# Varying a minibinder against ribosomal protein uL18

The target was the bacterial large ribosomal subunit protein uL18.

Target sequence: MSQIDKASRRQKIKDRSRVKVHGTMAKPRLCVYRSLSQIYAQLIDDDNGKTIMAVSSMSKENKALEGTKSEVCTVVGKQLAEMALAKGITTVVFDRNGFRYHGRLKALAEGAREAGLVF

Starting binder: GNPDEGLASTAEVERMSRRFFIAAEDAELLIEYSDSVRRLRRARRIVRRFHRFFARNPQPVPAEMAERYMEQLDEAIARAQ

This is the structural model for those sequences.
Amino acid sequence: MSQIDKASRRQKIKDRSRVKVHGTMAKPRLCVYRSLSQIYAQLIDDDNGKTIMAVSSMSKENKALEGTKSEVCTVVGKQLAEMALAKGITTVVFDRNGFRYHGRLKALAEGAREAGLVF
Amino acid sequence: GNPDEGLASTAEVERMSRRFFIAAEDAELLIEYSDSVRRLRRARRIVRRFHRFFARNPQPVPAEMAERYMEQLDEAIARAQ
């Protein structure tokens, strides 16, 4: 299966999810992407078409981070939650972006919940 | 006046983010397993296009990710030559 075919399939699943998932400034949409080695998460305000904040495993703060890919994802989830809480955001709507809820995506989500985000 | 006229929509940024992460997976495999300068350079050109998009529609986090991938690709190209 080509990379284009994978992108198209993932887009169709994401489109169905978006019909049911909408973020606001008060309750933004948590959207997660991953590659083989990296993870990226953002909070989106769909009413204003704005990315409120984002984090990644590749940021300068995370360059020296050690551990399994899942352990790194947990740290990234905690970072997102800490940034969100600092801005007064306590609740989000989780958008799995077509990924299954386990492994690294689950680790990010559980890290965010442990740090205080509600979803 | 709004100087941000013409910036990509949130939907377009999300679409480009999905495409970027597919390109990122390809780059990760090439960095790890390939000694083909031609394939590494092609991957670098693709990542650079995403970097330009994220820089111009300011998405600093994925722009930094794209920068890091280009650095890793440059290192792999040097090793393969």

All structures and outcomes described here were predicted by a model, and none was measured in an experiment.

1. The starting binder served as the first working design. E28H replaced its Glu28, on helix 1, which hydrogen-bonded to the target's Ser35 and Ser37 and to the backbone of Leu36 and Ser37. With this swap, predicted affinity fell sharply. The variant could not be placed reliably on the target. Histidine probably could not reproduce the way a carboxylate accepts hydrogen bonds from several directions along this loop.

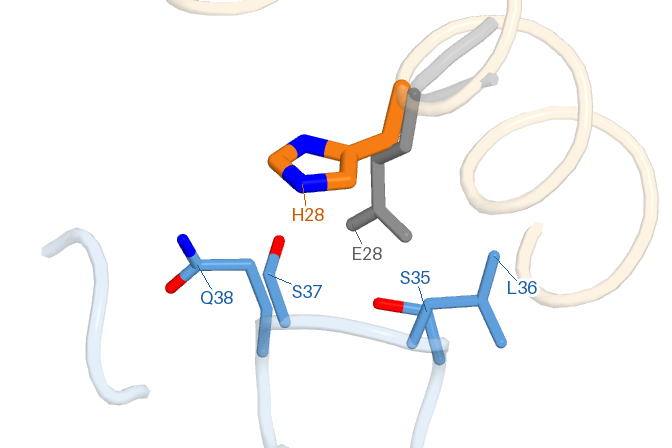
E28H laid onto the earlier pose, with the old side chain in gray, the new one in orange and the target's Ser35, Leu36, Ser37 and Gln38 in blue. Only one of the repeated predictions is pictured each time, with dashes for its possible hydrogen bonds; a bond that most other predictions lack is treated as absent in the text.

2. E28R put arginine in place of the same loop-binding glutamate. In this variant, the binder's modelled hold on the target was far weaker. Again, no dependable pose emerged. Arginine's side chain donates hydrogen bonds rather than accepting them, so both swaps suggested that the loop prefers a negatively charged acceptor.

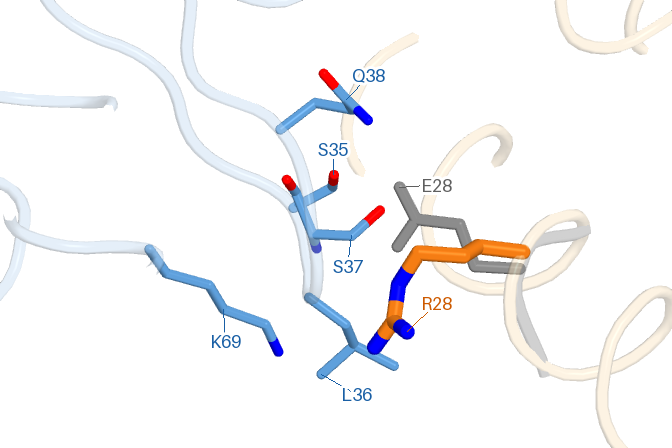
E28R laid onto the earlier pose, beside the target's Ser35 to Gln38 and Lys69.

3. I22Y and E64R came together. The binder's Ile22 had no lasting target contact, while Glu64, on helix 3, hydrogen-bonded to the backbone of the target's Lys60. Against the working design, the pair was predicted to make a poorer binder. Neither new residue engaged the target consistently. Losing the hydrogen bond and putting positive charge near a lysine may have hurt, though the swaps were not separated.

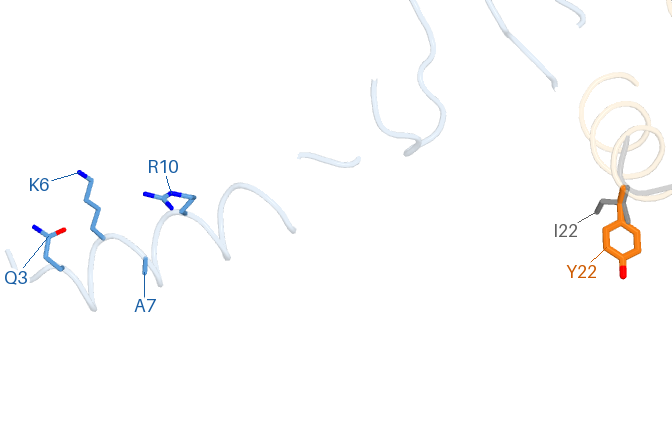
I22Y, shown with the target's Gln3, Lys6, Ala7 and Arg10.

4. E25L changed the binder's Glu25, which rested against the target's Ser35 and Leu36, and E64M removed the glutamate bonded to the target's Lys60. Through these swaps, computed affinity dropped. Leu25 only grazed the loop, Met64 settled against the target's Met58, and the binder's Val61 lost touch with target Val55. The added hydrophobic contact apparently did not repay these losses, but neither swap could be blamed alone.

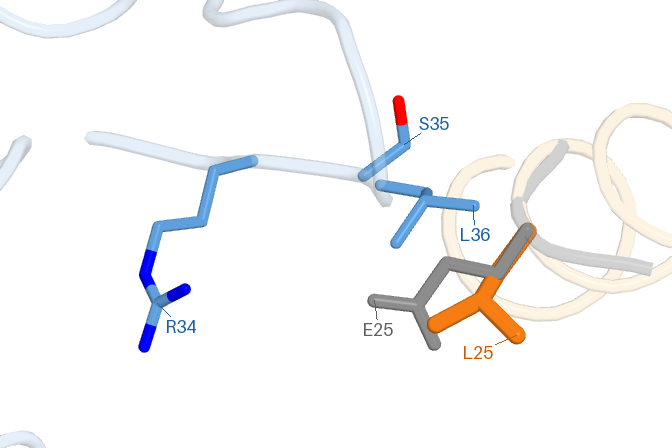
E25L beside the target's Arg34, Ser35 and Leu36.

5. E64Y and R68W placed aromatic rings on helix 3. Glu64 had bonded to the target's Lys60, while Arg68 had lain against the target's Met58 and hydrogen-bonded to its backbone, close to the like-charged Lys63. This variant's predicted grip was much weaker. With no trustworthy pose to inspect, crowding by the rings and the loss of backbone bonds remained only plausible explanations.

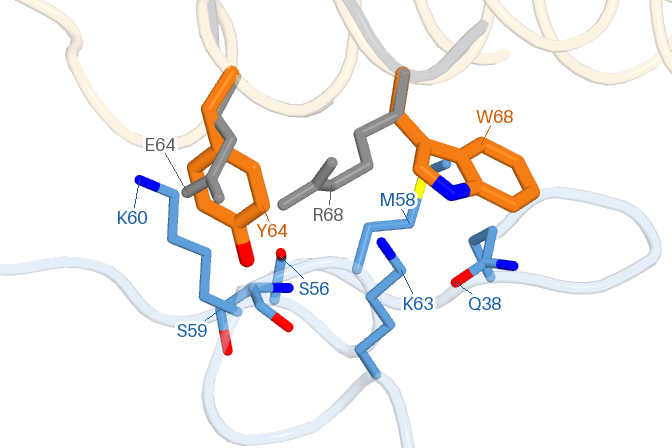
E64Y and R68W laid onto the earlier pose, near the target's Met58, Ser59, Lys60 and Lys63.

6. V61D put a charge on helix 3 where Val61 nestled against the target's strand residues Tyr40, Ala54, Val55 and Ser56. The swap was predicted to leave a poorer binder than the working design. Asp61 hydrogen-bonded to Ser56 and touched Met58, but gave up the rest of that patch. Nearby, the binder's Met65 shifted from target Tyr40 and Ser56 toward Gln38. This largely nonpolar surface probably offered too little compensation for stripping water from a carboxylate.

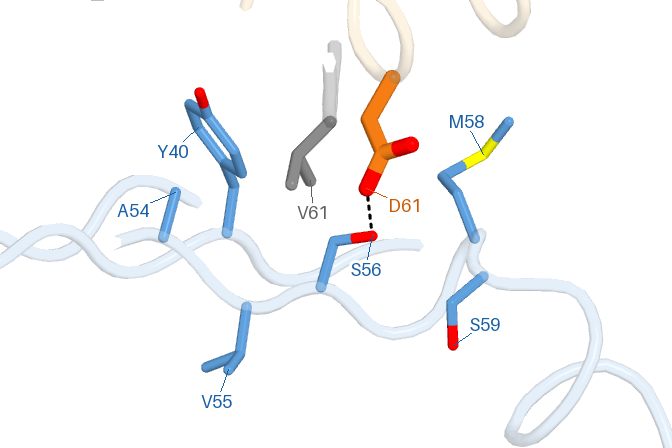
V61D among the target's Tyr40, Ala54, Val55, Ser56 and Met58.

7. E14D shortened the binder's Glu14, on helix 1, which formed salt bridges with the target's Arg18 and Arg29, touched Ile44 and sat near the negatively charged Asp46. With this swap, predicted affinity rose. Asp14 kept the Arg29 bridge, and its backbone hydrogen-bonded to target Tyr33. The binder's Thr10 traded a hydrogen bond to the target's Gly49 backbone for one to Asp46. The shorter acid may have eased repulsion from Asp46 while still reaching Arg29. This became the working design.

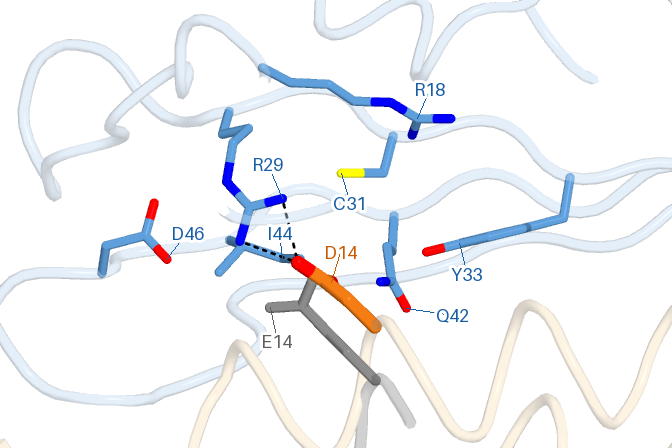
E14D with the target's Arg18, Arg29, Tyr33, Ile44 and Asp46.

8. Q59S trimmed Gln59, a binder loop residue that in the working design hydrogen-bonded to the target's Thr51. In this variant, the expected hold on the target was far weaker. Ser59 bonded to target Tyr40 instead. Glutamine's longer reach probably mattered, although exchanging hydrogen-bond partners hardly explained so large a drop.

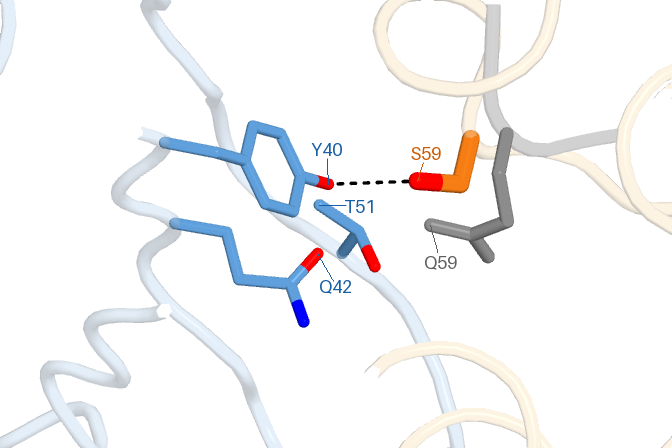
Q59S near the target's Tyr40, Gln42 and Thr51.

9. R68W, this time alone, replaced the binder arginine that lay against the target's Met58 and bonded to its backbone. Compared with the working design, it was predicted to give a much poorer binder. Trp68 still touched Met58 but lacked the hydrogen bond. The broad, rigid ring may have fitted badly here, though the contacts alone did not account for the size of the effect.

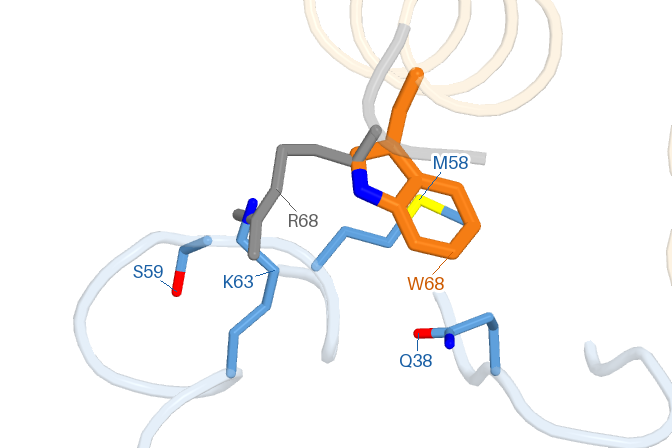
R68W beside the target's Gln38, Met58, Ser59 and Lys63.

10. D14E restored the longer acid opposite the target's Arg29, while E25S shrank Glu25, which touched target Ser35 and Leu36 and now bonded to the Leu36 backbone. Together, the swaps raised computed affinity. Glu14 kept the Arg29 bridge but again sat near target Asp46, and Ser25 retained both the contact and the hydrogen bond with Leu36. This became the working design. It differed from the start only by E25S, so serine earned the credit for the gain over that sequence, perhaps by making the backbone bond with a smaller, uncharged side chain.

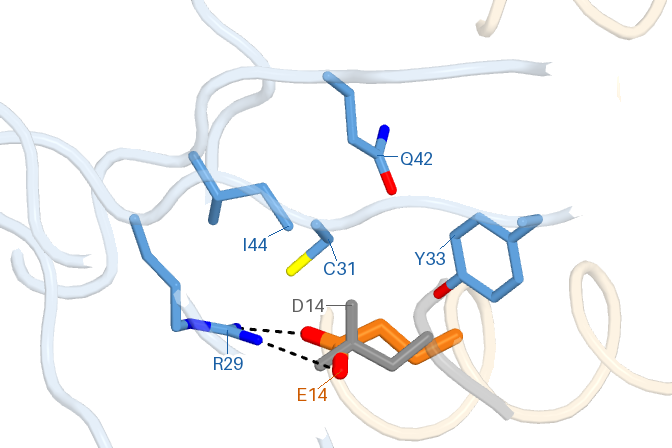
D14E with the target's Arg29, Cys31, Tyr33, Gln42 and Ile44.

11. M16Q and S17L changed neighbors on helix 1. Met16 made no regular contact with the target, and Ser17 touched the target's Tyr33. In this variant, the modelled hold was stronger. Gln16 stayed out of the interface, while Leu17 reached both Tyr33 and Tyr40 of the target. The binder's Thr10 and Val61 also regained contact with target Ile44 and Val55, respectively. Leucine covering the aromatic rings was the likelier cause, though it was never tried alone. Both swaps were carried forward.

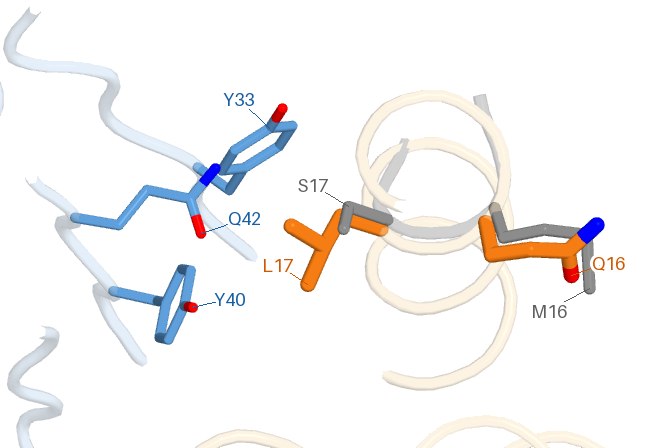
S17L and M16Q, shown with the target's Tyr33, Tyr40 and Gln42.

12. E14Y replaced the binder's partner for target Arg29, and L29M changed a helix 1 leucine that leaned on target Leu36. Against the working design, the pair was predicted to bind less well. Met29 kept the Leu36 contact. Tyr14 touched the target's Ile44 and hydrogen-bonded to Thr51, but the salt bridge was gone, along with some packing elsewhere. The missing charge pair seemed the most likely cost, although Met29 could have contributed.

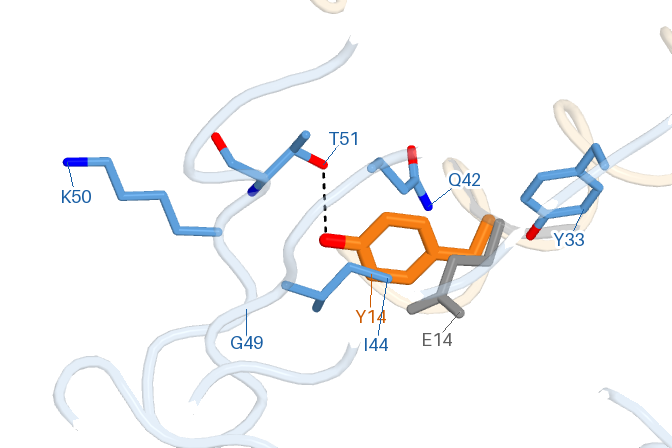
E14Y, with the old binder laid onto the new pose, near the target's Tyr33, Ile44 and Thr51.

13. S25E and R68Q altered binder residues that hydrogen-bonded to the target's backbone, Ser25 at Leu36 and Arg68 at Met58. With these swaps, predicted affinity held about steady. Both bonds survived, while Glu25 added contact with target Ser35 and Gln68 lost the arginine's contact with target Lys63. Serine's earlier advantage may have been smaller in this setting, or glutamine may have offset its loss. The working design stayed as it was.

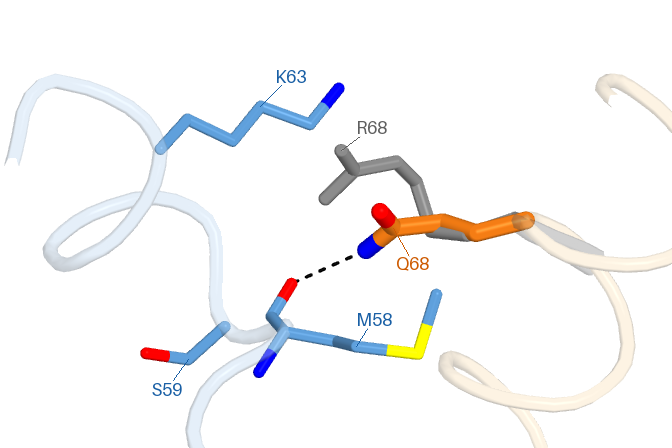
R68Q beside the target's Met58, Ser59 and Lys63.

14. S25T added a methyl group to the binder serine that touched target Leu36 and bonded to its backbone. In this variant, the computed hold was essentially unchanged. Thr25 made the same contacts, suggesting that the shared hydroxyl did the work and the methyl was simply tolerated. Serine was kept.

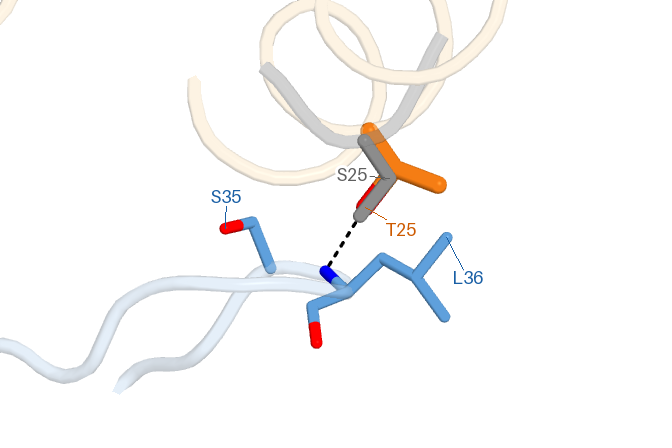
S25T next to the target's Ser35 and Leu36.

15. H51Y changed a helix 2 residue with no persistent target contact, and R68I replaced the arginine lying against the target's Met58 and Lys63. The pair was predicted to bind about as well as the working design, and was not adopted. Tyr51 remained unengaged, while Ile68 touched Met58 without bonding to its backbone. Unless Tyr51 compensated indirectly, that bond was dispensable, which pointed toward bulk or shape as tryptophan's problem at this position.

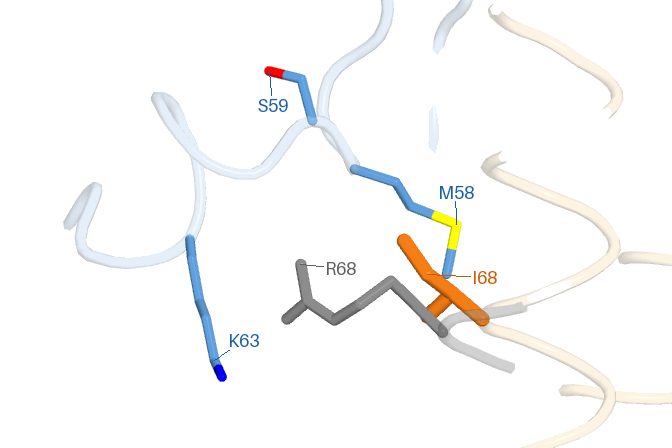
R68I with the target's Met58, Ser59 and Lys63.

16. Y69I replaced Tyr69, on helix 3, which hydrogen-bonded to the target's Ser35 and pressed against Met58. Through this swap, expected affinity fell. Ile69 made no lasting target contact, and the binder's Gln59 switched from target Thr51 to Gln42. Shorter and lacking a hydroxyl, isoleucine probably could not span the two target loops as tyrosine had.

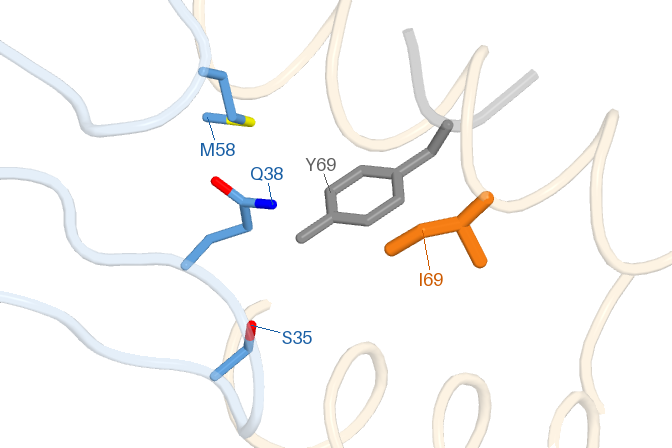
Y69I near the target's Ser35, Gln38 and Met58.

The best overall was design 11, which carried M16Q, S17L and E25S. It was predicted to bind far better than the start, with a confidently modelled interface.

Final binder: GNPDEGLASTAEVERQLRRFFIAASDAELLIEYSDSVRRLRRARRIVRRFHRFFARNPQPVPAEMAERYMEQLDEAIARAQ

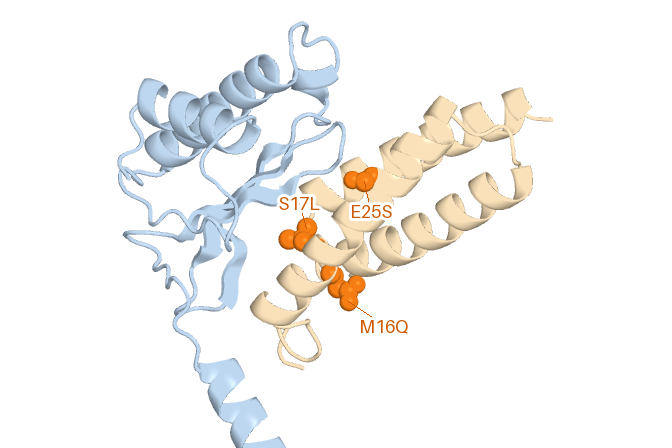
The whole final complex, with the target in pale blue, the binder in pale orange and the side chains that differ from the start as orange spheres.

On the binder's helix 1, the predictions favored Glu28 for hydrogen bonding to the target's Ser35 to Ser37 loop, and an acid at position 14 to pair with target Arg29. Serine or threonine suited position 25, against target Leu36, though glutamate did as well when paired with Gln68. In the best design, Leu17 and the unvaried Phe21 gave hydrophobic cover to the target's Tyr33 and Tyr40.

Farther along the binder, the predictions favored Gln59 reaching target Thr51, a nonpolar Val61 on the strands, and Tyr69 linking target Ser35 and Met58. Position 68 accommodated arginine against Met58 and, in paired swaps, glutamine or isoleucine.

The modelled outcomes argued against histidine or arginine at binder position 28, serine at 59, aspartate at 61, tryptophan at 68 and isoleucine at 69. Less firmly, because the evidence came only from paired swaps, they also discouraged leucine at 25 and giving up the acid at 14 or 64.